# Editing an antibody Fv against a HicA family toxin

Target, a type II toxin-antitoxin system HicA family toxin from Gammaproteobacteria: MSQHNKYLTKMRSNPHNWRIEQIESIAHQYQVTVRKTSGSHVIFSHPNLIELLSIPAHRPIKPIYVKKFVKLIELLQSIKNEHS

Starting Fv, with the heavy chain (HC) and light chain (LC) each numbered sequentially: VH: EVQLVESGGVVVQPGGSLRLSCAASGFDFSEYYMSWVRQAPGKGLEWVSLINEVEDETYYADSVKGRFTISRDNSKNSLYLQMSSLRAEDTALYYCASFHSYLDVTPPDVKDVWGKGTTVTVSS VL: DIQMTQSPSSLSASVGDRVTITCQASQVIVKLLNWYQQKPGKAPKLLIYDASKLKTGVPSRFSGSGSGTDFTFTISSLQPEDIATYYCQQRLAAPLTFGPGTKVDIK

Backbone model:
């Protein structure tokens, strides 16, 4: 958990020039389900959250989606911290 | 003007089927999760169903799972609820409503749009 | 499923009184909680989103606070037009559960 906060901090401070594969790798580490659609989008979801995040996979990944991804992970971290 | 208008509510027999429609105007319908919320006479609000912007995720209350189907047609700015195997407890005013994503990173404010509702009465 | 409770179920207060309504979730929902006002015969109206954020155009006498499982909605000075039923709703997970509502009346 804390060992991957470095990537989230980088994404938060500079949401440019990230690749979809990097986002997918971080998602896995936070137990976020990754699903690929037929339309070149990658879907990020978690069983504890109703809303999902759909990110167009083509380069460049728009900063808005990187920011949304960081918000998703930070929400999951907040849920875990309040349970512990 | 921002508006949601529901239609299709009627009196129907138990076991019957009915399709509700909701027409959106005055905002970009395709950007929003959309929901059905119902209210039985004299009772509180009950969430029924939710659909994402592109119709690839749908969610239902346990009380309606397997009997109701939410759908949308973004080219027609329309939301639908197909209801089947209707029961007396499905009697309610059905609202169509927009929901703002909690993943939105572009403040300041959320859009809160509700229709006036359409009444479904299930009675023998 | 996340259960939502509200207290009290109803109240009656004088114009100018401070009114407090509480809402409790059966699981942690962080701040993903909305407060709605519903007047008789009308659709619900969003007042407070994300536990504490005042929707644009809503009078400043309305406020919300809380995080986790315990949330509070306050009307700092009750006005006649505030006669309504107030609902909380969690938005973390399906089903998007509403609280049972709190009916607010004027004495």
């Amino acid at each position: 958990m804390s060992q991957h906060n470095k990537y989230l901090t980088k994404m938060r401070s500079n949401p440019h020039n990230w690749r979809i594969e990097q986002i997918e790798s971080i998602a896995h580490q936070y137990q976020v389900t990754v699903r690929k659609t037929s339309g070149s989008h990658v879907i990020f979801s978690h069983p504890n959250l109703i809303e999902l995040l759909s990110i167009p996979a083509h380069r460049p990944i728009k900063p808005i989606y990187v920011k949304k991804f960081v918000k998703l992970i930070e929400l999951l971290q907040s849920i875990k911290n309040e349970h512990s | 003007e921002v508006q949601l208008v529901e239609s299709g509510g009627v009196v129907v027999q138990p076991g019957g089927s009915l399709r509700l429609s909701c027409a959106a105007s005055g905002f970009d319908f395709s950007e929003y999760y959309m929901s059905w919320v119902r209210q039985a006479p004299g009772k509180g609000l009950e969430w029924v169903s939710l659909i994402n912007e592109v119709e690839d995720e749908t969610y239902y209350a346990d009380s309606v799972k397997g009997r109701f189907t939410i759908s949308r047609d973004n080219s027609k700015n329309s939301l639908y609820l197909q209801m089947s195997s209707l029961r007396a407890e499905d009697t309610a005013l059905y609202y169509c409503a927009s929901f703002h994503s909690y993943l939105d990173v572009t403040p300041p404010d959320v859009k809160d749009v509700w229709g006036k509702g359409t009444t479904v009465t299930v009675s023998s | 499923d996340i259960q939502m409770t509200q207290s009290p179920s109803s109240l009656s207060a004088s114009v100018g009184d401070r009114v407090t309504i509480t809402c409790q979730a059966s699981q942690v929902i962080v701040k993903l909680l909305n407060w709605y006002q519903q007047k008789p015969g009308k659709a619900p109206k969003l007042l407070i989103y994300d536990a504490s954020k005042l929707k644009t155009g809503v009078p400043s006498r309305f406020s919300g606070s809380g995080s986790g499982t315990d949330f509070t909605f306050t009307i700092s000075s009750l006005q006649p037009e505030d006669i309504a039923t107030y609902y909380c709703q969690q938005r973390l997970a399906a089903p998007l559960t509403f609280g049972p509502g709190t009916k607010v009346d004027i004495k």

All structures and effects on binding described here were computed, not measured.

## HC D104E

Lengthening HC Asp104 to glutamate made little difference to the calculation. This CDR-H3 residue hydrogen-bonded to target Lys71 through its backbone both before and after the edit, which probably explains why an extra methylene in the side chain mattered so little. HC Phe99 also came into contact with target Glu51, but the starting design remained the parent.

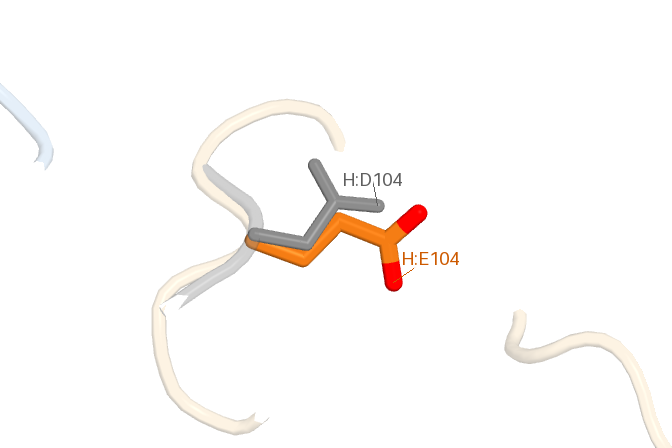
HC D104E, with the old side chain in gray and the new one in orange; target residues, blue in these close-ups, are too distant to be drawn here. In every panel, a dashed line is a polar contact in that particular model; the text goes by what most predictions agree on, which may be fewer bonds.

## HC L103G + LC V30H

This pair was strongly disfavored by the calculation. In the parent, HC Leu103 lay against target Lys71 and Leu72, and LC Val30 in CDR-L1 rested on Ser78 and Ile79. The variant could not be placed reliably on the target. Glycine removes a hydrophobic side chain and loosens the loop, while histidine puts a larger, polar ring beside an isoleucine. Either could have been responsible.

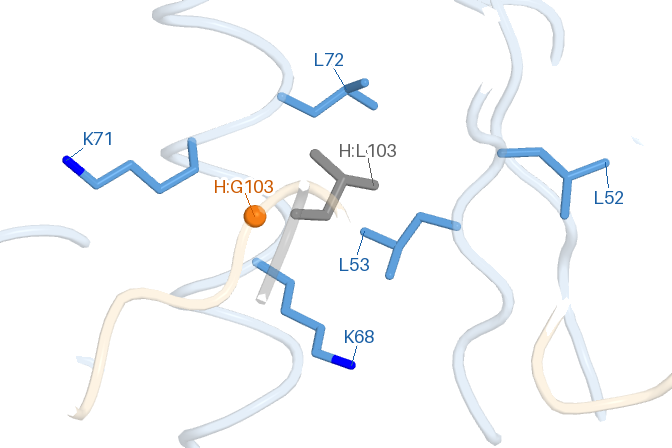
HC L103G with target Leu52, Leu53, Lys68, Lys71 and Leu72.

## HC Y102T + LC L32Y

The calculation disfavored HC Y102T + LC L32Y. HC Tyr102 had bridged two parts of the target, touching Leu49 and Glu51 in a loop and Leu75 in a helix, with hydrogen bonds to Glu51 and Lys71. LC Leu32 had also covered Leu75. No dependable binding arrangement emerged for the variant. Threonine is probably too short to span that gap, and tyrosine at LC 32 may have crowded it, but the two effects were not separated.

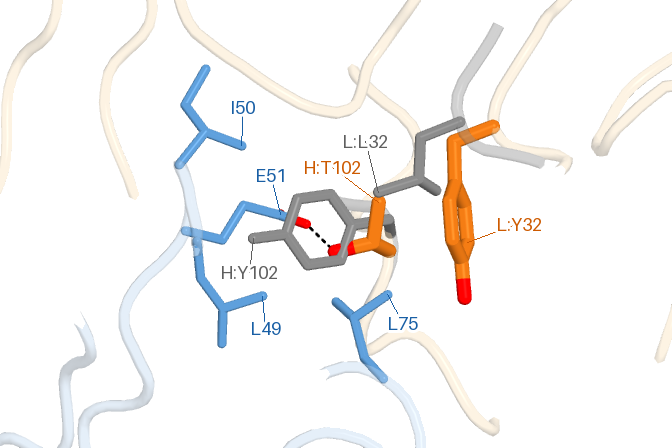
HC Y102T + LC L32Y with target Leu49, Ile50, Glu51 and Leu75.

## LC V28N

Asparagine at LC 28 was neither favored nor disfavored. Val28 had leaned on target Glu82 and His83, near the target's C-terminus. Asn28 kept the Glu82 contact, gave up His83 and hydrogen-bonded to the backbone of Ile79. This polar edge of the site seemed to accept either kind of side chain, and the parent was retained.

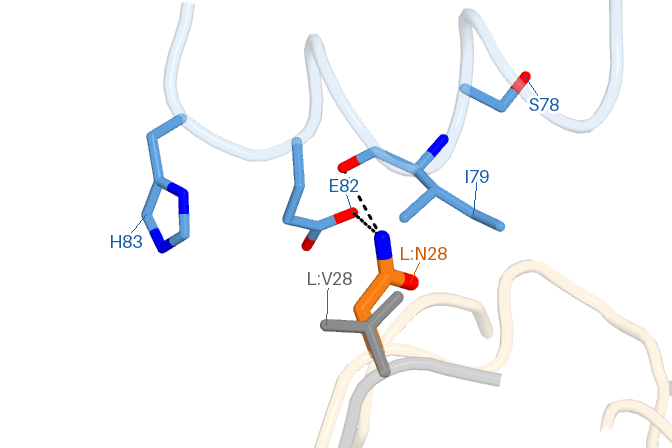
LC V28N with target Ser78, Ile79, Glu82 and His83.

## HC L103N + LC L92P

HC L103N + LC L92P was heavily disfavored. HC Leu103 had covered target Lys71 and Leu72, while LC Leu92 in CDR-L3 had contacted Leu49 and Ile79 and shared a backbone-to-backbone hydrogen bond with Ile50. The variant's position on the target was uncertain. Asparagine is a poor partner for nonpolar surface, and proline restricts the backbone and lacks an amide hydrogen, so both edits were plausible causes.

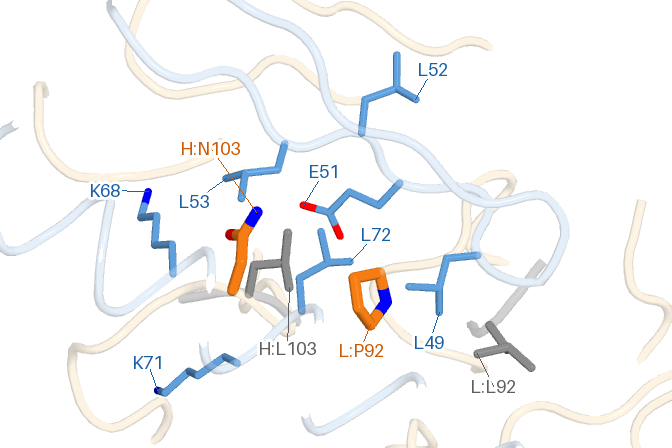
HC L103N + LC L92P with target Leu49, Glu51, Leu52, Lys68, Lys71 and Leu72 among the residues drawn.

## HC V105L + LC V28G

The calculation favored HC V105L + LC V28G, and this variant became the parent. HC Val105 had touched target Ile64, Lys67, Lys68 and Lys71. Leu105 rested only on Lys67 and Lys68, whose long aliphatic stems can accommodate a hydrophobic neighbor. LC Gly28 only grazed Glu82 and His83.

Nearby residues adjusted. LC Val30 gained packing and a backbone hydrogen bond with target Glu82, HC Tyr102 settled against Lys71, and HC Asp104 lost its bond to that lysine. Glycine may have let CDR-L1 sit closer to the helix, or leucine may have reseated CDR-H3. Neither edit was tested alone.

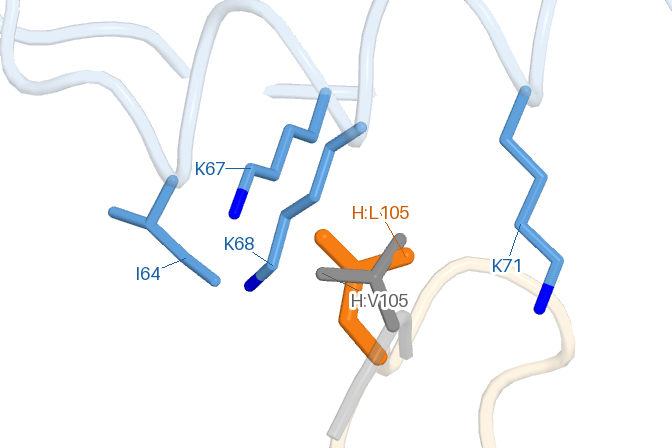
HC V105L with target Ile64, Lys67, Lys68 and Lys71.

## LC L32V + LC L92P

These two edits were sharply disfavored by the calculation. LC Leu32 and Leu92 had covered a hydrophobic patch formed by target Leu49, Leu75 and Ile79, and the variant yielded no trustworthy model of the complex. Valine has less reach than leucine, and proline could disturb the backbone pairing with target Ile50. Proline at LC 92 had now appeared in two large losses, which cast suspicion on it without isolating its effect.

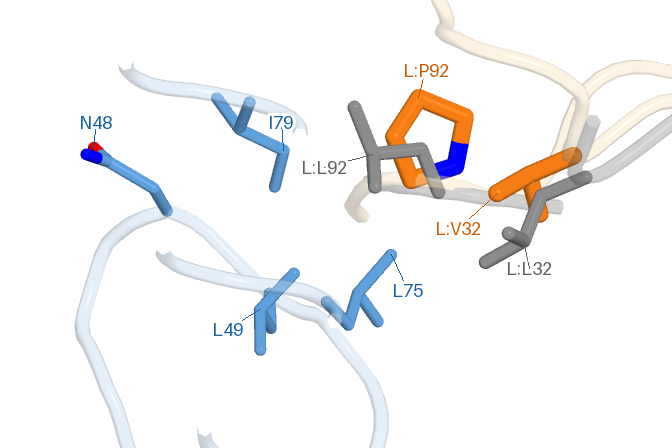
LC L32V + LC L92P, laid onto the earlier design's pose, with target Asn48, Leu49, Leu75 and Ile79.

## HC L105F

Phenylalanine at HC 105 left the prediction about where it was. The ring kept leucine's contacts with target Lys67 and Lys68 and also reached Ile64 and Lys71, while LC Gly28 gained a backbone hydrogen bond to His83. The position evidently had room for a larger hydrophobic group, but wider contact brought no predicted advantage. Leu105 stayed.

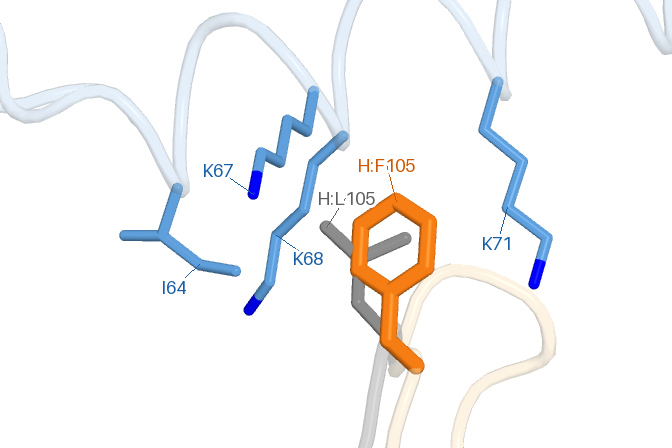
HC L105F with target Ile64, Lys67, Lys68 and Lys71.

## HC N52L

HC N52L was favored by the calculation and was carried forward. HC Asn52 in CDR-H2 had only brushed target Leu52, whereas the new leucine packed against it. HC Tyr33 also gained a hydrogen bond to target Glu51. Replacing an amide with a nonpolar side chain of similar size probably helped by burying more of the target's leucine.

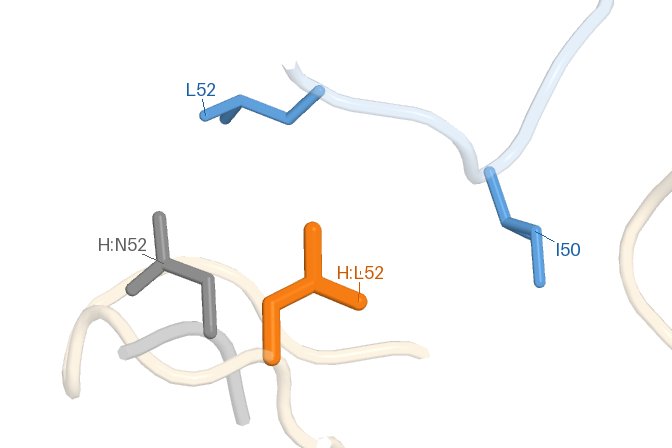
HC N52L with target Ile50 and Leu52.

## HC Y33N

The calculation was indifferent to HC Y33N. Tyr33 in CDR-H1 had hydrogen-bonded to target Glu51, but the shorter asparagine made no lasting contact, and a salt bridge from LC Arg91 to Glu51 also disappeared. Meanwhile HC Val54 met target Leu52 and HC Glu55 met Ile43. These CDR-H2 contacts may have offset the losses. The parent kept its tyrosine.

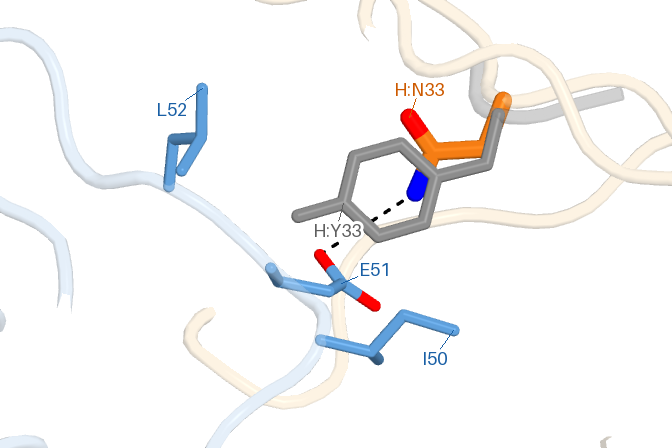
HC Y33N with target Ile50, Glu51 and Leu52.

## HC L50F

HC L50F came out about level with the parent and was not adopted. Leucine and phenylalanine at this CDR-H2 position both lay against target Ile50, suggesting that either hydrophobic shape could cover it. Around target Glu51, a contact from HC Tyr33 appeared and one from HC Leu103 was lost.

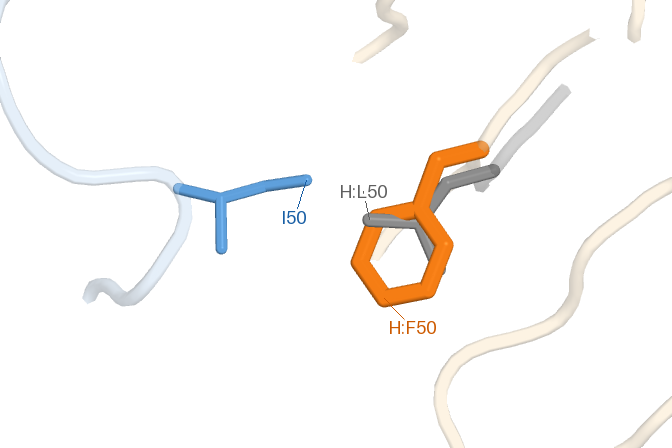
HC L50F with target Ile50.

## HC S101R + LC L92E

The calculation disfavored this combination by a wide margin. HC Ser101 had hydrogen-bonded to target Glu51, and LC Leu92 had sat against Leu49 and Ile79. The variant found no well-defined placement. Arginine complements glutamate in charge but may have been too large for a space occupied by serine. Glutamate at LC 92 would also have pushed a charge into a hydrophobic patch. The loss could not be assigned to one edit.

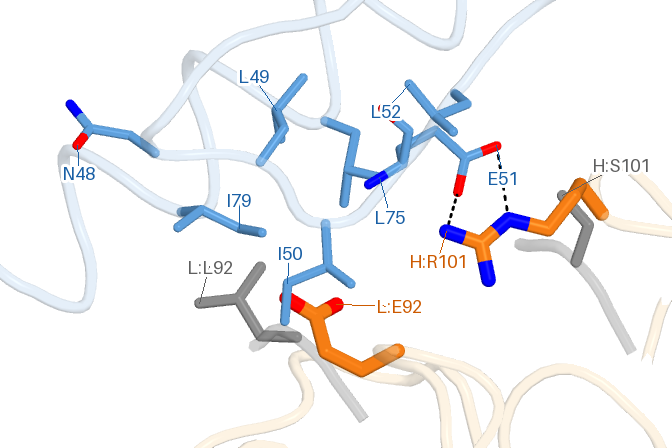
HC S101R + LC L92E with target Leu49, Ile50, Glu51, Leu75 and Ile79 among the residues drawn.

## LC A94S

Serine at LC 94 was favored by the calculation, making this variant the parent. Both alanine and serine at this CDR-L3 position only skimmed target Ile50. The one new contact was elsewhere, with HC Tyr33 packing against target Glu51. The contacts offered no clear explanation for the gain.

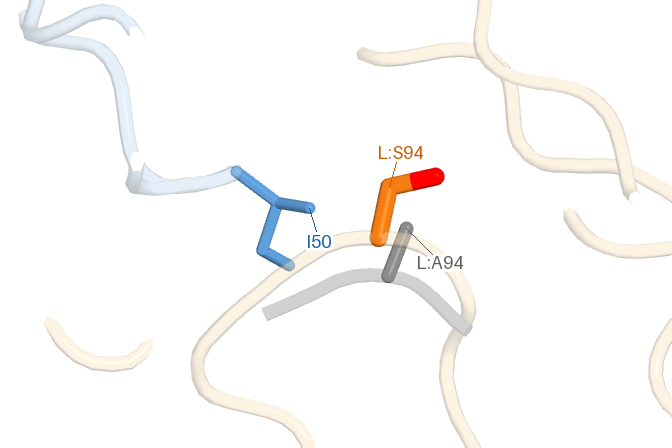
LC A94S with target Ile50.

## HC E31K

Reversing the charge at HC 31 had no appreciable computed effect. Neither glutamate nor lysine at this CDR-H1 position held a persistent contact with the target, so the charge probably lay too far away to matter. The parent was unchanged.

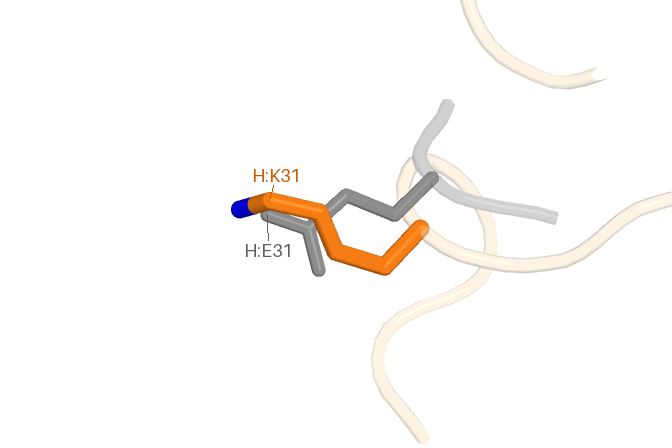
HC E31K, with no target residue close enough to be drawn.

## HC E57N + LC R91Y

HC E57N + LC R91Y was disfavored by the calculation. HC Glu57 had formed a salt bridge with Arg35 on a target strand and rested on Leu52, while LC Arg91 had paired with target Glu51. Both bridges vanished, leaving Asn57 only just touching Leu52 and Tyr91 only just touching Ile50. LC Ile29 also lost a backbone hydrogen bond to target Glu82.

Losing two charge pairs together was a plausible cause. The Arg91 bridge had already disappeared without penalty in HC Y33N, however, so it did not seem essential by itself.

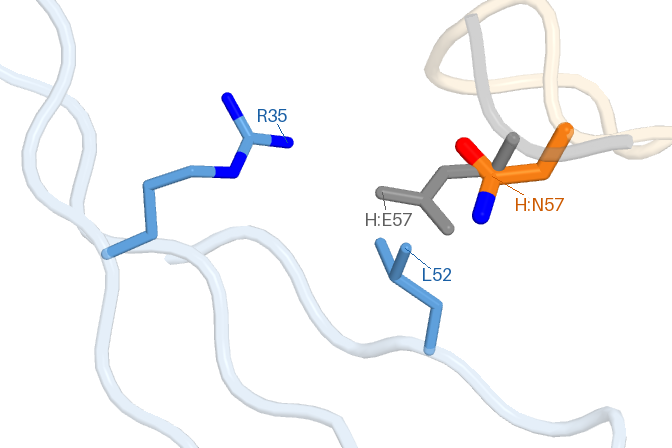
HC E57N with target Arg35 and Leu52.

## HC D56N

Neutralizing HC Asp56 was a draw in the calculation. The aspartate had been at the fringe of target Arg35, and asparagine made no consistent contact. With neighboring HC Glu57 supplying the salt bridge, this second acid appeared dispensable. The edit was not carried forward.

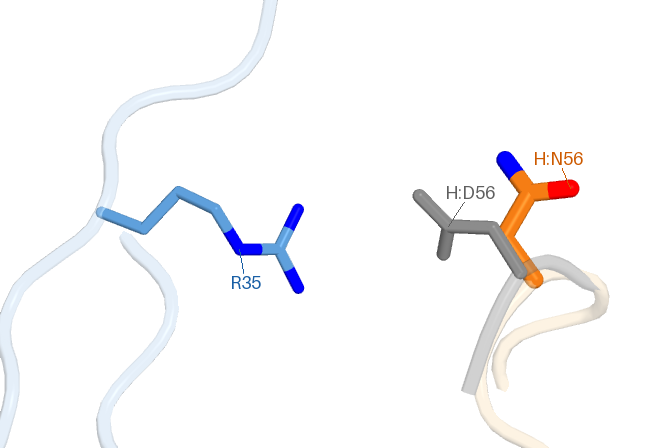
HC D56N with target Arg35.

## HC D56N + HC E57T

Removing both acids also produced no clear change. HC Asn56 again stayed off the target, and Thr57 lost the salt bridge to target Arg35 but still packed on Leu52. HC Glu55 took over the pairing with Arg35, and HC Val54 reached target Ile43 and Ser54. The acid-rich loop seemed able to compensate, and threonine preserved packing that asparagine at this position had largely lost. The parent stood.

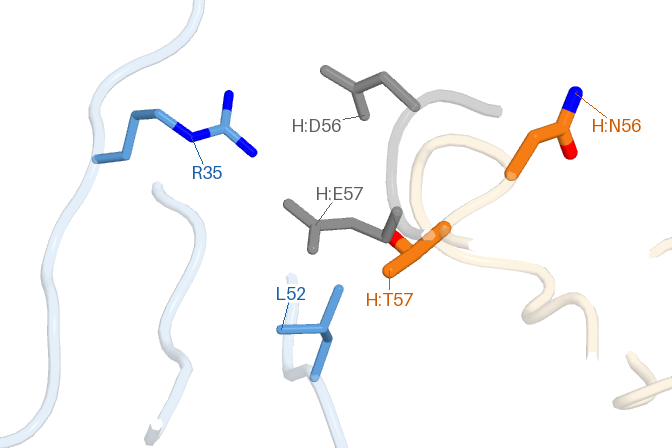
HC D56N + HC E57T with target Arg35 and Leu52.

## HC Y33M + LC V30L

This pair was strongly disfavored by the calculation. HC Met33 still touched target Glu51 but could not reproduce tyrosine's hydrogen bond. LC Leu30 contacted Leu75, Ser78, Ile79 and Glu82, as valine had, but lost the backbone bond to Glu82. LC Ile29 lost its own bond to Glu82, LC Leu32 came off Leu75, and HC Tyr102 stopped packing on Lys71. New contacts from HC Tyr102 to the Glu51 backbone and from LC Ser94 to Ile50 did not compensate.

Since HC Y33N had been tolerated, one inference was that the longer leucine displaced CDR-L1 from the helix. A specific cost of methionine could not be excluded.

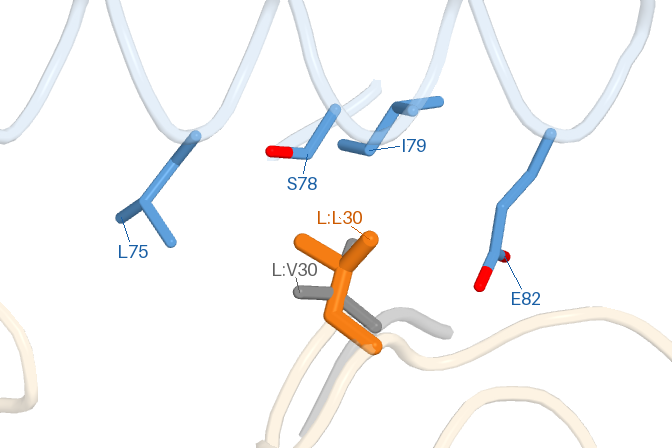
LC V30L with target Leu75, Ser78, Ile79 and Glu82.

## The resulting design

The best design carried HC N52L + HC V105L + LC V28G + LC A94S. The calculation strongly favored it over the start and modelled its interface with confidence.

Final sequence: VH: EVQLVESGGVVVQPGGSLRLSCAASGFDFSEYYMSWVRQAPGKGLEWVSLILEVEDETYYADSVKGRFTISRDNSKNSLYLQMSSLRAEDTALYYCASFHSYLDLTPPDVKDVWGKGTTVTVSS VL: DIQMTQSPSSLSASVGDRVTITCQASQGIVKLLNWYQQKPGKAPKLLIYDASKLKTGVPSRFSGSGSGTDFTFTISSLQPEDIATYYCQQRLASPLTFGPGTKVDIK

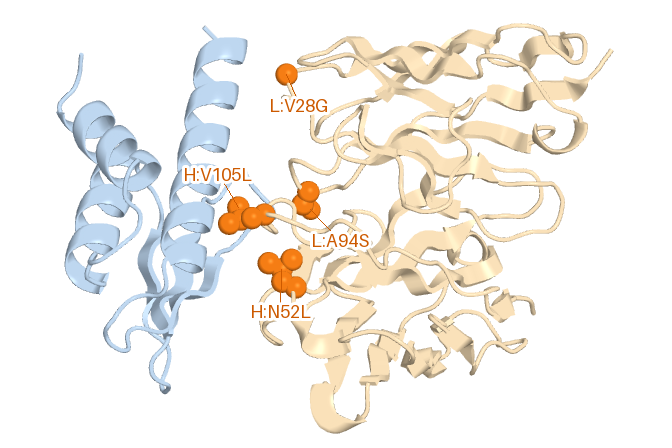
The whole final complex, with the target in pale blue, the binder in pale orange and side chains that differ from the start as orange spheres.

## What the predictions favor against this target

The predictions favored hydrophobic cover over the target's Leu49–Leu52 loop and the adjacent helical face. On the loop, HC Leu50, HC Tyr59 and LC Leu96 surrounded Ile50, and leucine at HC 52 was preferred to asparagine beside target Leu52. On the helical face, HC Tyr102, HC Leu103, LC Val30, LC Leu32 and LC Leu92 covered Lys71, Leu72, Leu75 and Ile79. Every variant that altered one of those five was disfavored, although each carried two edits. They are best kept at their present size and character, avoiding especially proline or charge at LC 92 and glycine or asparagine at HC 103.

The favored design also supplied polar partners: HC Tyr33, HC Ser101 and LC Arg91 for target Glu51, a CDR-H2 acid for Arg35, and CDR-L1 backbone bonds for Glu82. Some of these could be lost when other contacts formed, but losing several at once was generally a risk.

The margins were more permissive. HC 105 took leucine or phenylalanine against the target's lysines, LC 28 did not need its valine, and the charges at HC 31 and 56 mattered little. Serine was preferred at LC 94 for no evident structural reason. Overall, the predictions favored preserving the closely fitted core and adding nonpolar contact where a polar side chain sat idle beside a hydrophobic target residue.